User: A phenylalanine sits on a helix at this site on a STAS domain-containing protein from Luteimicrobium. How does the 74-residue minibinder meet it?

Target: MHEQNNRTDPAGEPDGASVDVADELVGASIDEVSGVERDPGDVGVIVGSQRVRIVLAGEIDIDLEHDLRDAIGDAEDTGLPIEIDAHHVTFIDSSGVSFLAELASRANPPVRVLRAPPSMRFLLTVTRLDELVELVDVDPGLD

Starting binder: PPYNYLYFFLKYDAFNYSEEEIRRIVREILREQGIDPDEVKVRKRRLPDGDIELTVTIYGDGQPAVLRFRRPAQ

Predicted starting complex, target first:
Amino acid sequence: MHEQNNRTDPAGEPDGASVDVADELVGASIDEVSGVERDPGDVGVIVGSQRVRIVLAGEIDIDLEHDLRDAIGDAEDTGLPIEIDAHHVTFIDSSGVSFLAELASRANPPVRVLRAPPSMRFLLTVTRLDELVELVDVDPGLD
Amino acid sequence: PPYNYLYFFLKYDAFNYSEEEIRRIVREILREQGIDPDEVKVRKRRLPDGDIELTVTIYGDGQPAVLRFRRPAQ
Repeated sequence: MHEQNNRTDPAGEPDGASVDVADELVGASIDEVSGVERDPGDVGVIVGSQRVRIVLAGEIDIDLEHDLRDAIGDAEDTGLPIEIDAHHVTFIDSSGVSFLAELASRANPPVRVLRAPPSMRFLLTVTRLDELVELVDVDPGLD
Repeated sequence: PPYNYLYFFLKYDAFNYSEEEIRRIVREILREQGIDPDEVKVRKRRLPDGDIELTVTIYGDGQPAVLRFRRPAQ
């Protein structure tokens, strides 16, 4: 009487079956964090001797409305030329861009936007805000 | 205007059009600006609170540009 309790025959080969649990977790988790970790949106103002800089970081959208409005007001109150440091922006949508547009429409001389990431540059192009600001690929310093 | 016809069309008019019509109009607006995008994606979706979100993603010359708008459901 041979009775092989190797009914676990392919059970020992779970790859096809249900390593799906691992696949499911890995797929979802990896996709969700496969990109660069991103901070919540943040905005700051740095006043130099000759220029004021609005520093943007993370995701710039409607959630930053109050902070952006405050930062823009603070920068305008200095009376200095305004720069926007966009190097650490990871996302910006049309809501974020509308604040930039309001600032750019009032600024004299034109606002300089420093080191804008490619997606932000393209958004500025399709909205034609690139015609109102000066895009600068380098950090000129806060002199 | 400092930021253009595309923004105002999407904010005020686009919700009255189908996704395909929006795509066609957006492409036409961009072409008149001298922009020939690789692709324009348009999505309307109902949000949990009942509002409609319009997302227009324009692919060209590298990274996409995302424009997002929200309106109460009809």

Expert: That residue, Phe122, forms a nonpolar patch with Leu123 and Val126, covered by binder Leu30, Ile35, Ile58, Ala65 and Leu67. The binder's third strand also passes target Ser94, and its Arg68 forms a salt bridge with target Asp93. All structures and binding outcomes here are computed estimates, not measurements.

User: Each trial mutates the parent, the best design so far. What does L30K/I58K do?

Expert: It is predicted to weaken binding greatly, and no reliable complex emerges. Binder Leu30 and Ile58 both touch target Val126, and Ile58 also meets Phe122. Burying charged lysines there is probably costly. The parent stays.

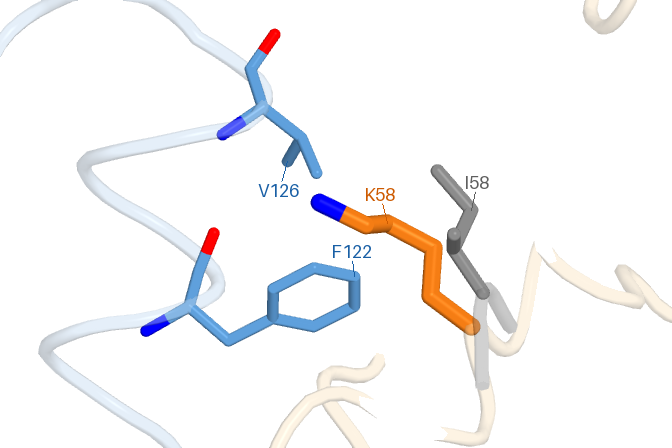
I58K overlaid on the parent's pose near target Phe122 and Val126, with the old side chain gray, the new one orange and target residues blue. In every panel, a dashed line is a polar contact in that particular model; the text follows the consensus of the predictions, so the two can differ.

User: And Y7M/F8N, in the first helix?

Expert: The calculation favors it, making it the new parent. Binder Met7 keeps tyrosine's contact with target Ser94 and adds Thr127, perhaps through its flexibility. Position 8 has no lasting contact either way. Elsewhere, binder Gln63 reaches target Phe122, while binder Asn4 loses a hydrogen bond to target Val126.

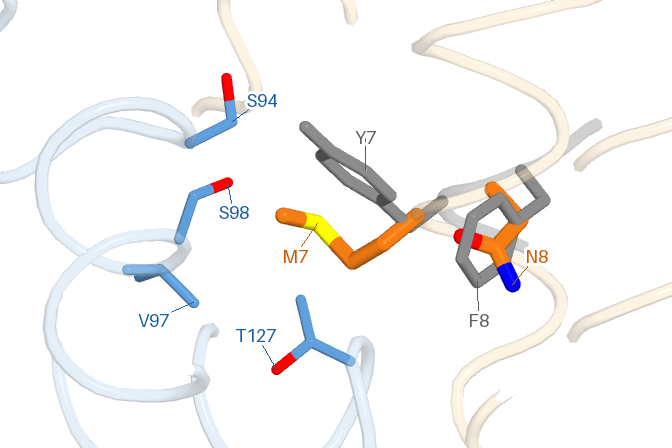
Y7M/F8N with target Ser94, Val97, Ser98 and Thr127.

User: What about G60S/F69L?

Expert: The predicted effect is negative, so both are dropped. Binder Ser60 rests against target Phe122, which glycine only grazes, and binder Leu69 retains phenylalanine's contact with target Ser94. The binder shifts, but the contacts don't explain the decline.

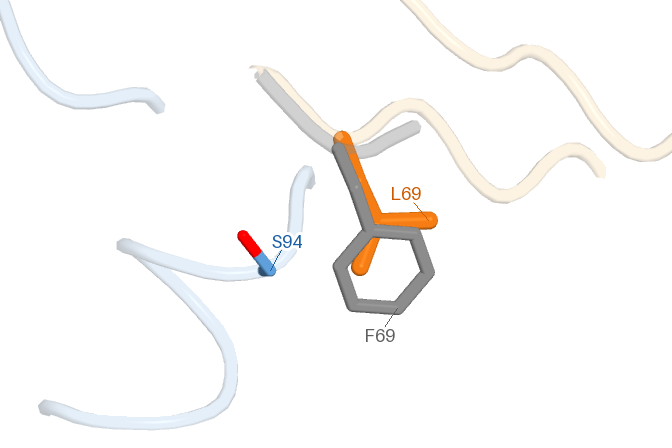
F69L by target Ser94, with the parent overlaid on the new pose.

User: How does L6S/R68Q fare?

Expert: It is far less likely to bind, by the model, and is discarded with no dependable placement. Binder Leu6 only brushes target Val126, whereas Arg68 engages target Phe91, Asp93 and Ser94. Neutral glutamine cannot keep the salt bridge, a plausible cause, though neither mutation is isolated.

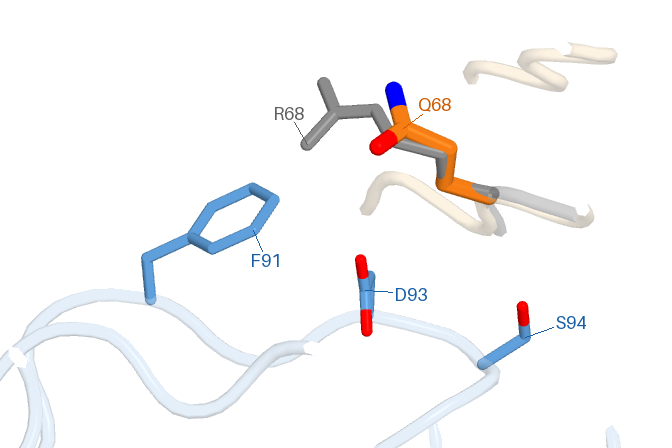
R68Q overlaid on the parent's pose near target Phe91, Asp93 and Ser94.

User: What happens with Q33E/A65F?

Expert: The calculation strongly disfavors it and finds no convincing complex, so the parent stands. Binder Ala65 lies against target Phe122 and Leu123, where a large ring may not fit. Binder Gln33 hydrogen-bonds to the backbone of target Val126, and glutamate lacks its donor group.

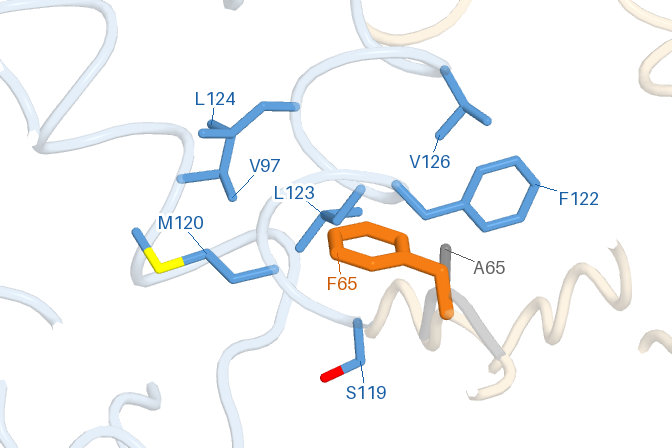
A65F overlaid on the parent's pose among target Ser119, Phe122, Leu123 and Val126.

User: And I35N/L67K?

Expert: The predicted effect is strongly negative, and the pair is rejected without a trustworthy pose. Binder Ile35 covers target Thr125 and Val126, while binder Leu67 meets target Ser94 and Leu123. Polar replacements probably spoil that packing.

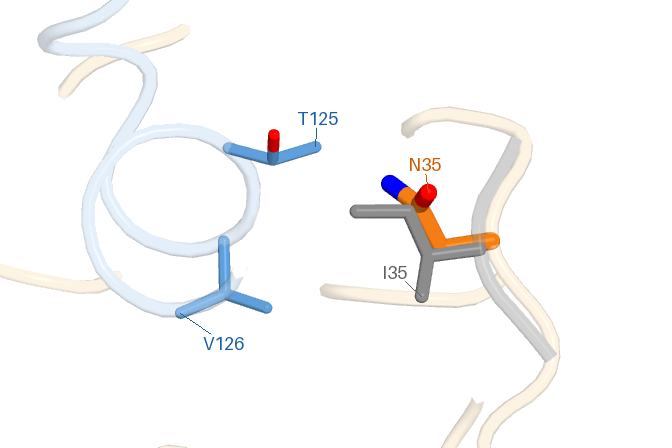
I35N overlaid on the parent's pose beside target Thr125 and Val126.

User: What does Y3P/N4G do in the N-terminal loop?

Expert: It is predicted to strengthen binding and is carried forward. The parent's Tyr3 has no persistent contact, but Pro3 nestles against target Arg128, Glu131 and Leu132. Binder Gly4, like asparagine, hydrogen-bonds to target Thr127, now backbone to backbone. Binder Pro1 and Val66 gain backbone hydrogen bonds with target Arg128 and Ser94, respectively. Rigid proline beside flexible glycine may shape the loop to fit.

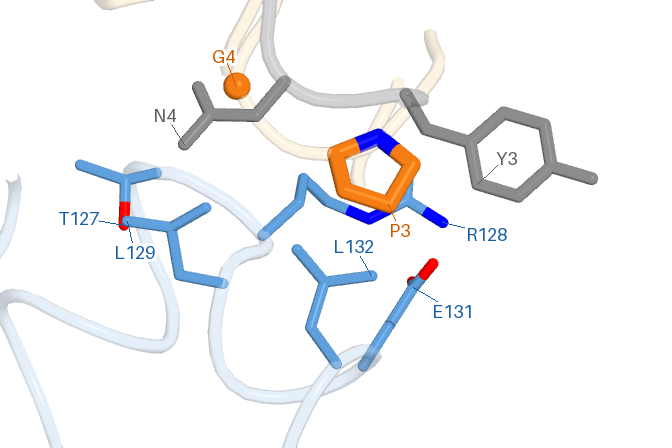
Y3P/N4G with target Thr127, Arg128, Glu131 and Leu132.

User: How about A14G/N16D/D61Y?

Expert: This variant is more likely to bind, by the model, and becomes the parent. Binder Tyr61 leans on target Phe122, which aspartate hardly reaches, while binder positions 14 and 16 remain off the interface. Aromatic packing is a reasonable explanation, but the trial doesn't separate the three mutations.

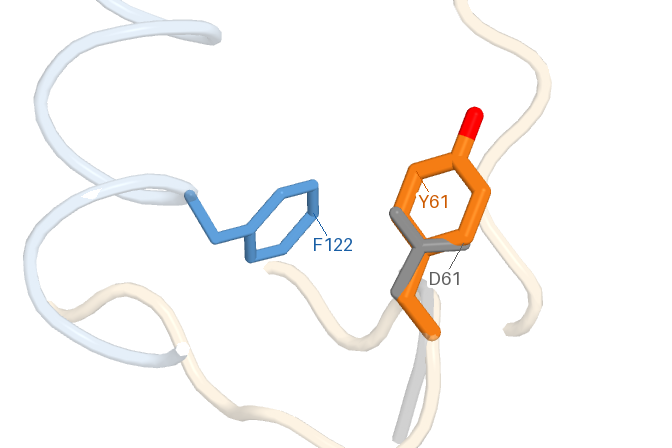
D61Y beside target Phe122.

User: And E53Y/A65S?

Expert: Binding is predicted to weaken sharply, with no credible complex, so neither is kept. Binder Glu53 has no regular target partner, but Ala65 faces target Phe122 and Leu123. A serine hydroxyl there might be buried without a hydrogen bond.

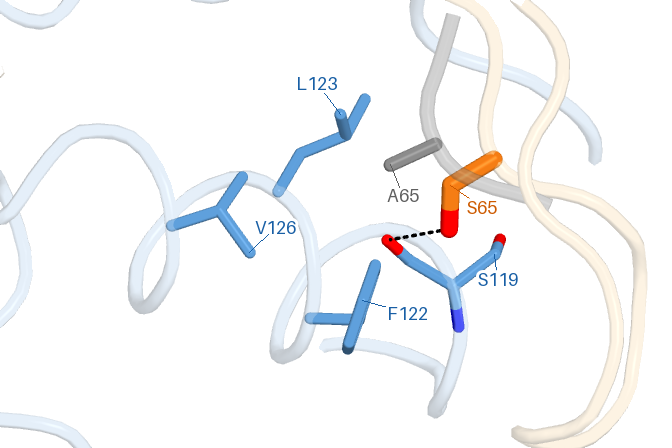
A65S with target Ser119, Phe122, Leu123 and Val126.

User: What comes of P3R/E53L/L67Q?

Expert: It is heavily disfavored by the calculation, cannot be placed reliably and is dropped. Replacing binder Pro3 could put a positive charge beside target Arg128, and replacing binder Leu67 brings a polar amide toward target Leu123. Either may hurt, while binder Glu53 has no stable contact to lose.

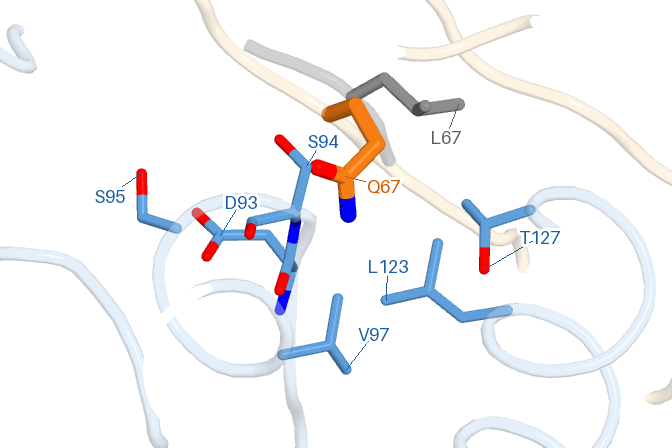
L67Q overlaid on the parent's pose near target Ser94, Val97 and Leu123.

User: What about M7I/R68T/R70H?

Expert: The predicted effect is large and negative, leaving the parent unchanged. In a shifted pose, binder Ile7 keeps target Thr127 and gains Val97, but loses Ser94, Ser98 and Leu129. Binder Thr68 retains the backbone hydrogen bond to target Ser94 but not the salt bridge to Asp93. Both losses may matter, and binder position 70 stays out of contact.

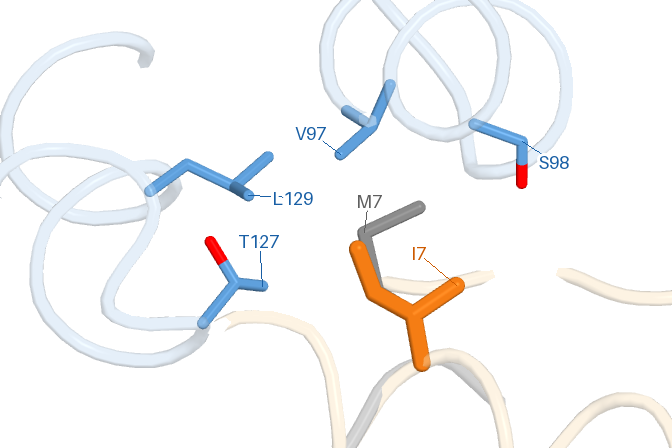
M7I with target Val97, Ser98, Thr127 and Leu129, the parent overlaid on the new pose.

User: And R43E/Q63E?

Expert: By the model, it is much less likely to bind, so it is set aside. Binder Glu63 still touches target Pro118 and Ser119, but loses Phe122 and the hydrogen bond to the Ser119 backbone, probably because it cannot donate one. Binder position 43 has no lasting contact in either form, and some packing is lost elsewhere.

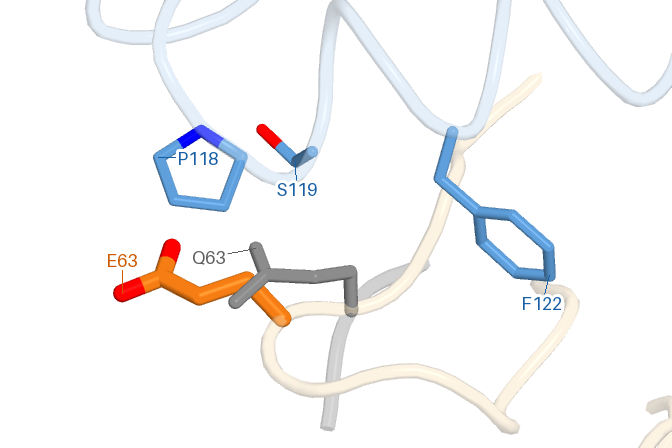
Q63E with target Pro118, Ser119 and Phe122.

User: How does I35L/L47I do?

Expert: The calculation disfavors it, and the parent remains. Binder Leu35 meets target Thr125 and Val126 just as isoleucine does, and binder position 47 stays off the interface. The pose moves, but the contacts offer no clear cause.

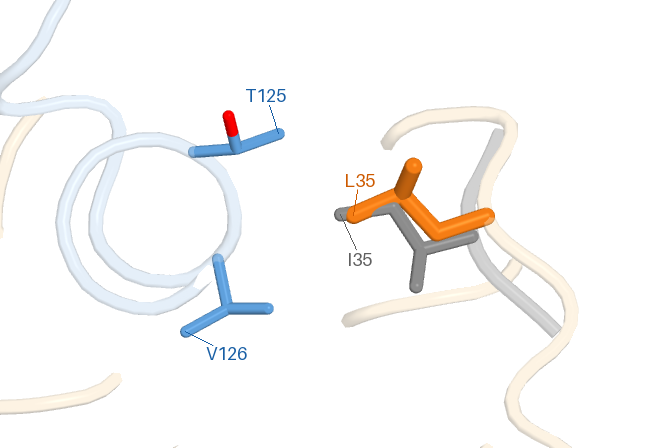
I35L beside target Thr125 and Val126.

User: What does D36E/T57I do?

Expert: The predicted effect is positive, and both join the parent. Unlike threonine, binder Ile57 settles against target Ile30 and Val33, while binder position 36 remains unengaged. The pose shifts, with binder Arg43 gaining contact with target Ile30 and a salt bridge to Asp31, and binder Pro64 reaching target Val33. A more hydrophobic strand may help recruit this second patch.

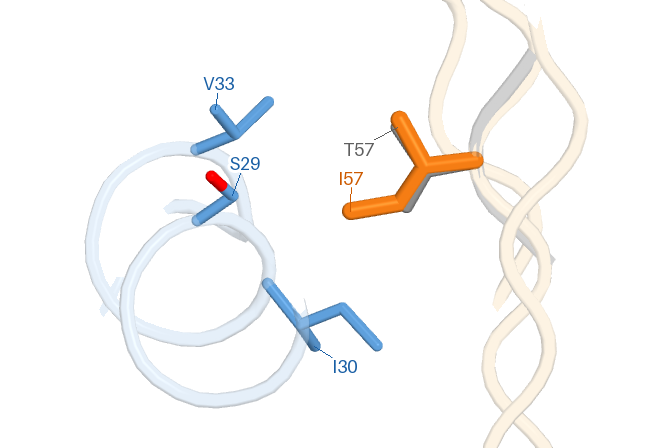
T57I with target Ser29, Ile30 and Val33, the parent overlaid on the new pose.

User: And R43L/Q63R/P64N?

Expert: Predicted binding is about unchanged, so the parent is retained. As the pose shifts, binder Leu43 gives up arginine's contacts with target Gly27, Ile30 and Asp31. Binder Arg63 keeps target Pro118 and Phe122 but loses the hydrogen bond to Ser119. Binder Asn64 leaves target Val33 and makes a backbone hydrogen bond to Ser119, which may partly compensate.

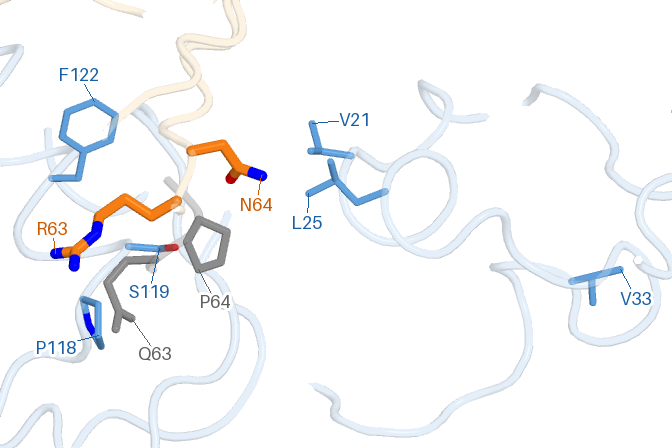
Q63R/P64N with target Val33, Pro118, Ser119 and Phe122.

User: What about R45K/A65S?

Expert: It is predicted to weaken binding severely and is rejected, with no reliable arrangement. Binder Arg45 only skims target Asp31, and lysine preserves its charge. Suspicion again falls on serine facing target Phe122 and Leu123, although A65S is never tested alone.

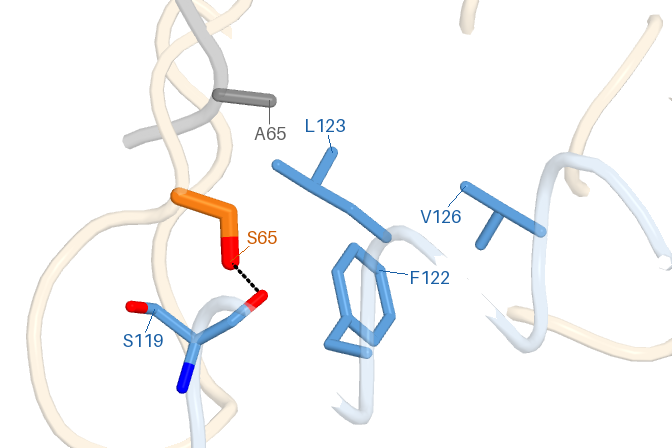
A65S amid target Ser119, Phe122, Leu123 and Val126.

User: Which design is best overall?

Expert: The one carrying Y3P/N4G/Y7M/F8N/A14G/N16D/D36E/T57I/D61Y, which by the model is far more likely to bind than the starting binder.

Final binder: PPPGYLMNFLKYDGFDYSEEEIRRIVREILREQGIEPDEVKVRKRRLPDGDIELTVIIYGYGQPAVLRFRRPAQ

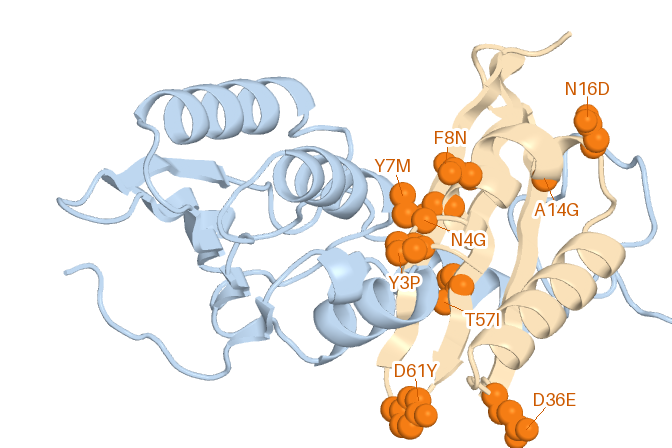
The final complex, with the target pale blue, the binder pale orange and side chains that differ from the start as orange spheres.

User: What does this target want from a binder?

Expert: The predictions favor nonpolar cover over target Phe122, Leu123 and Val126, supplied by binder Leu30, Ile35, Ile58 and Leu67, with small Ala65 and aromatic Tyr61. Around it, they favor hydrogen-bond donors at binder positions 33 and 63, flexible Met7, a Pro3–Gly4 loop, and Arg68 opposite target Asp93. Hydrophobic binder Ile57 extends the interface to target Ile30 and Val33, while the nearby salt bridge from binder Arg43 appears replaceable.

Because the mutations come in groups, these individual preferences are inferences. The predictions argue against charged or polar replacements in the nonpolar cover, bulk or a hydroxyl at binder position 65, glutamate at 33 or 63, and losing the positive charge at 68.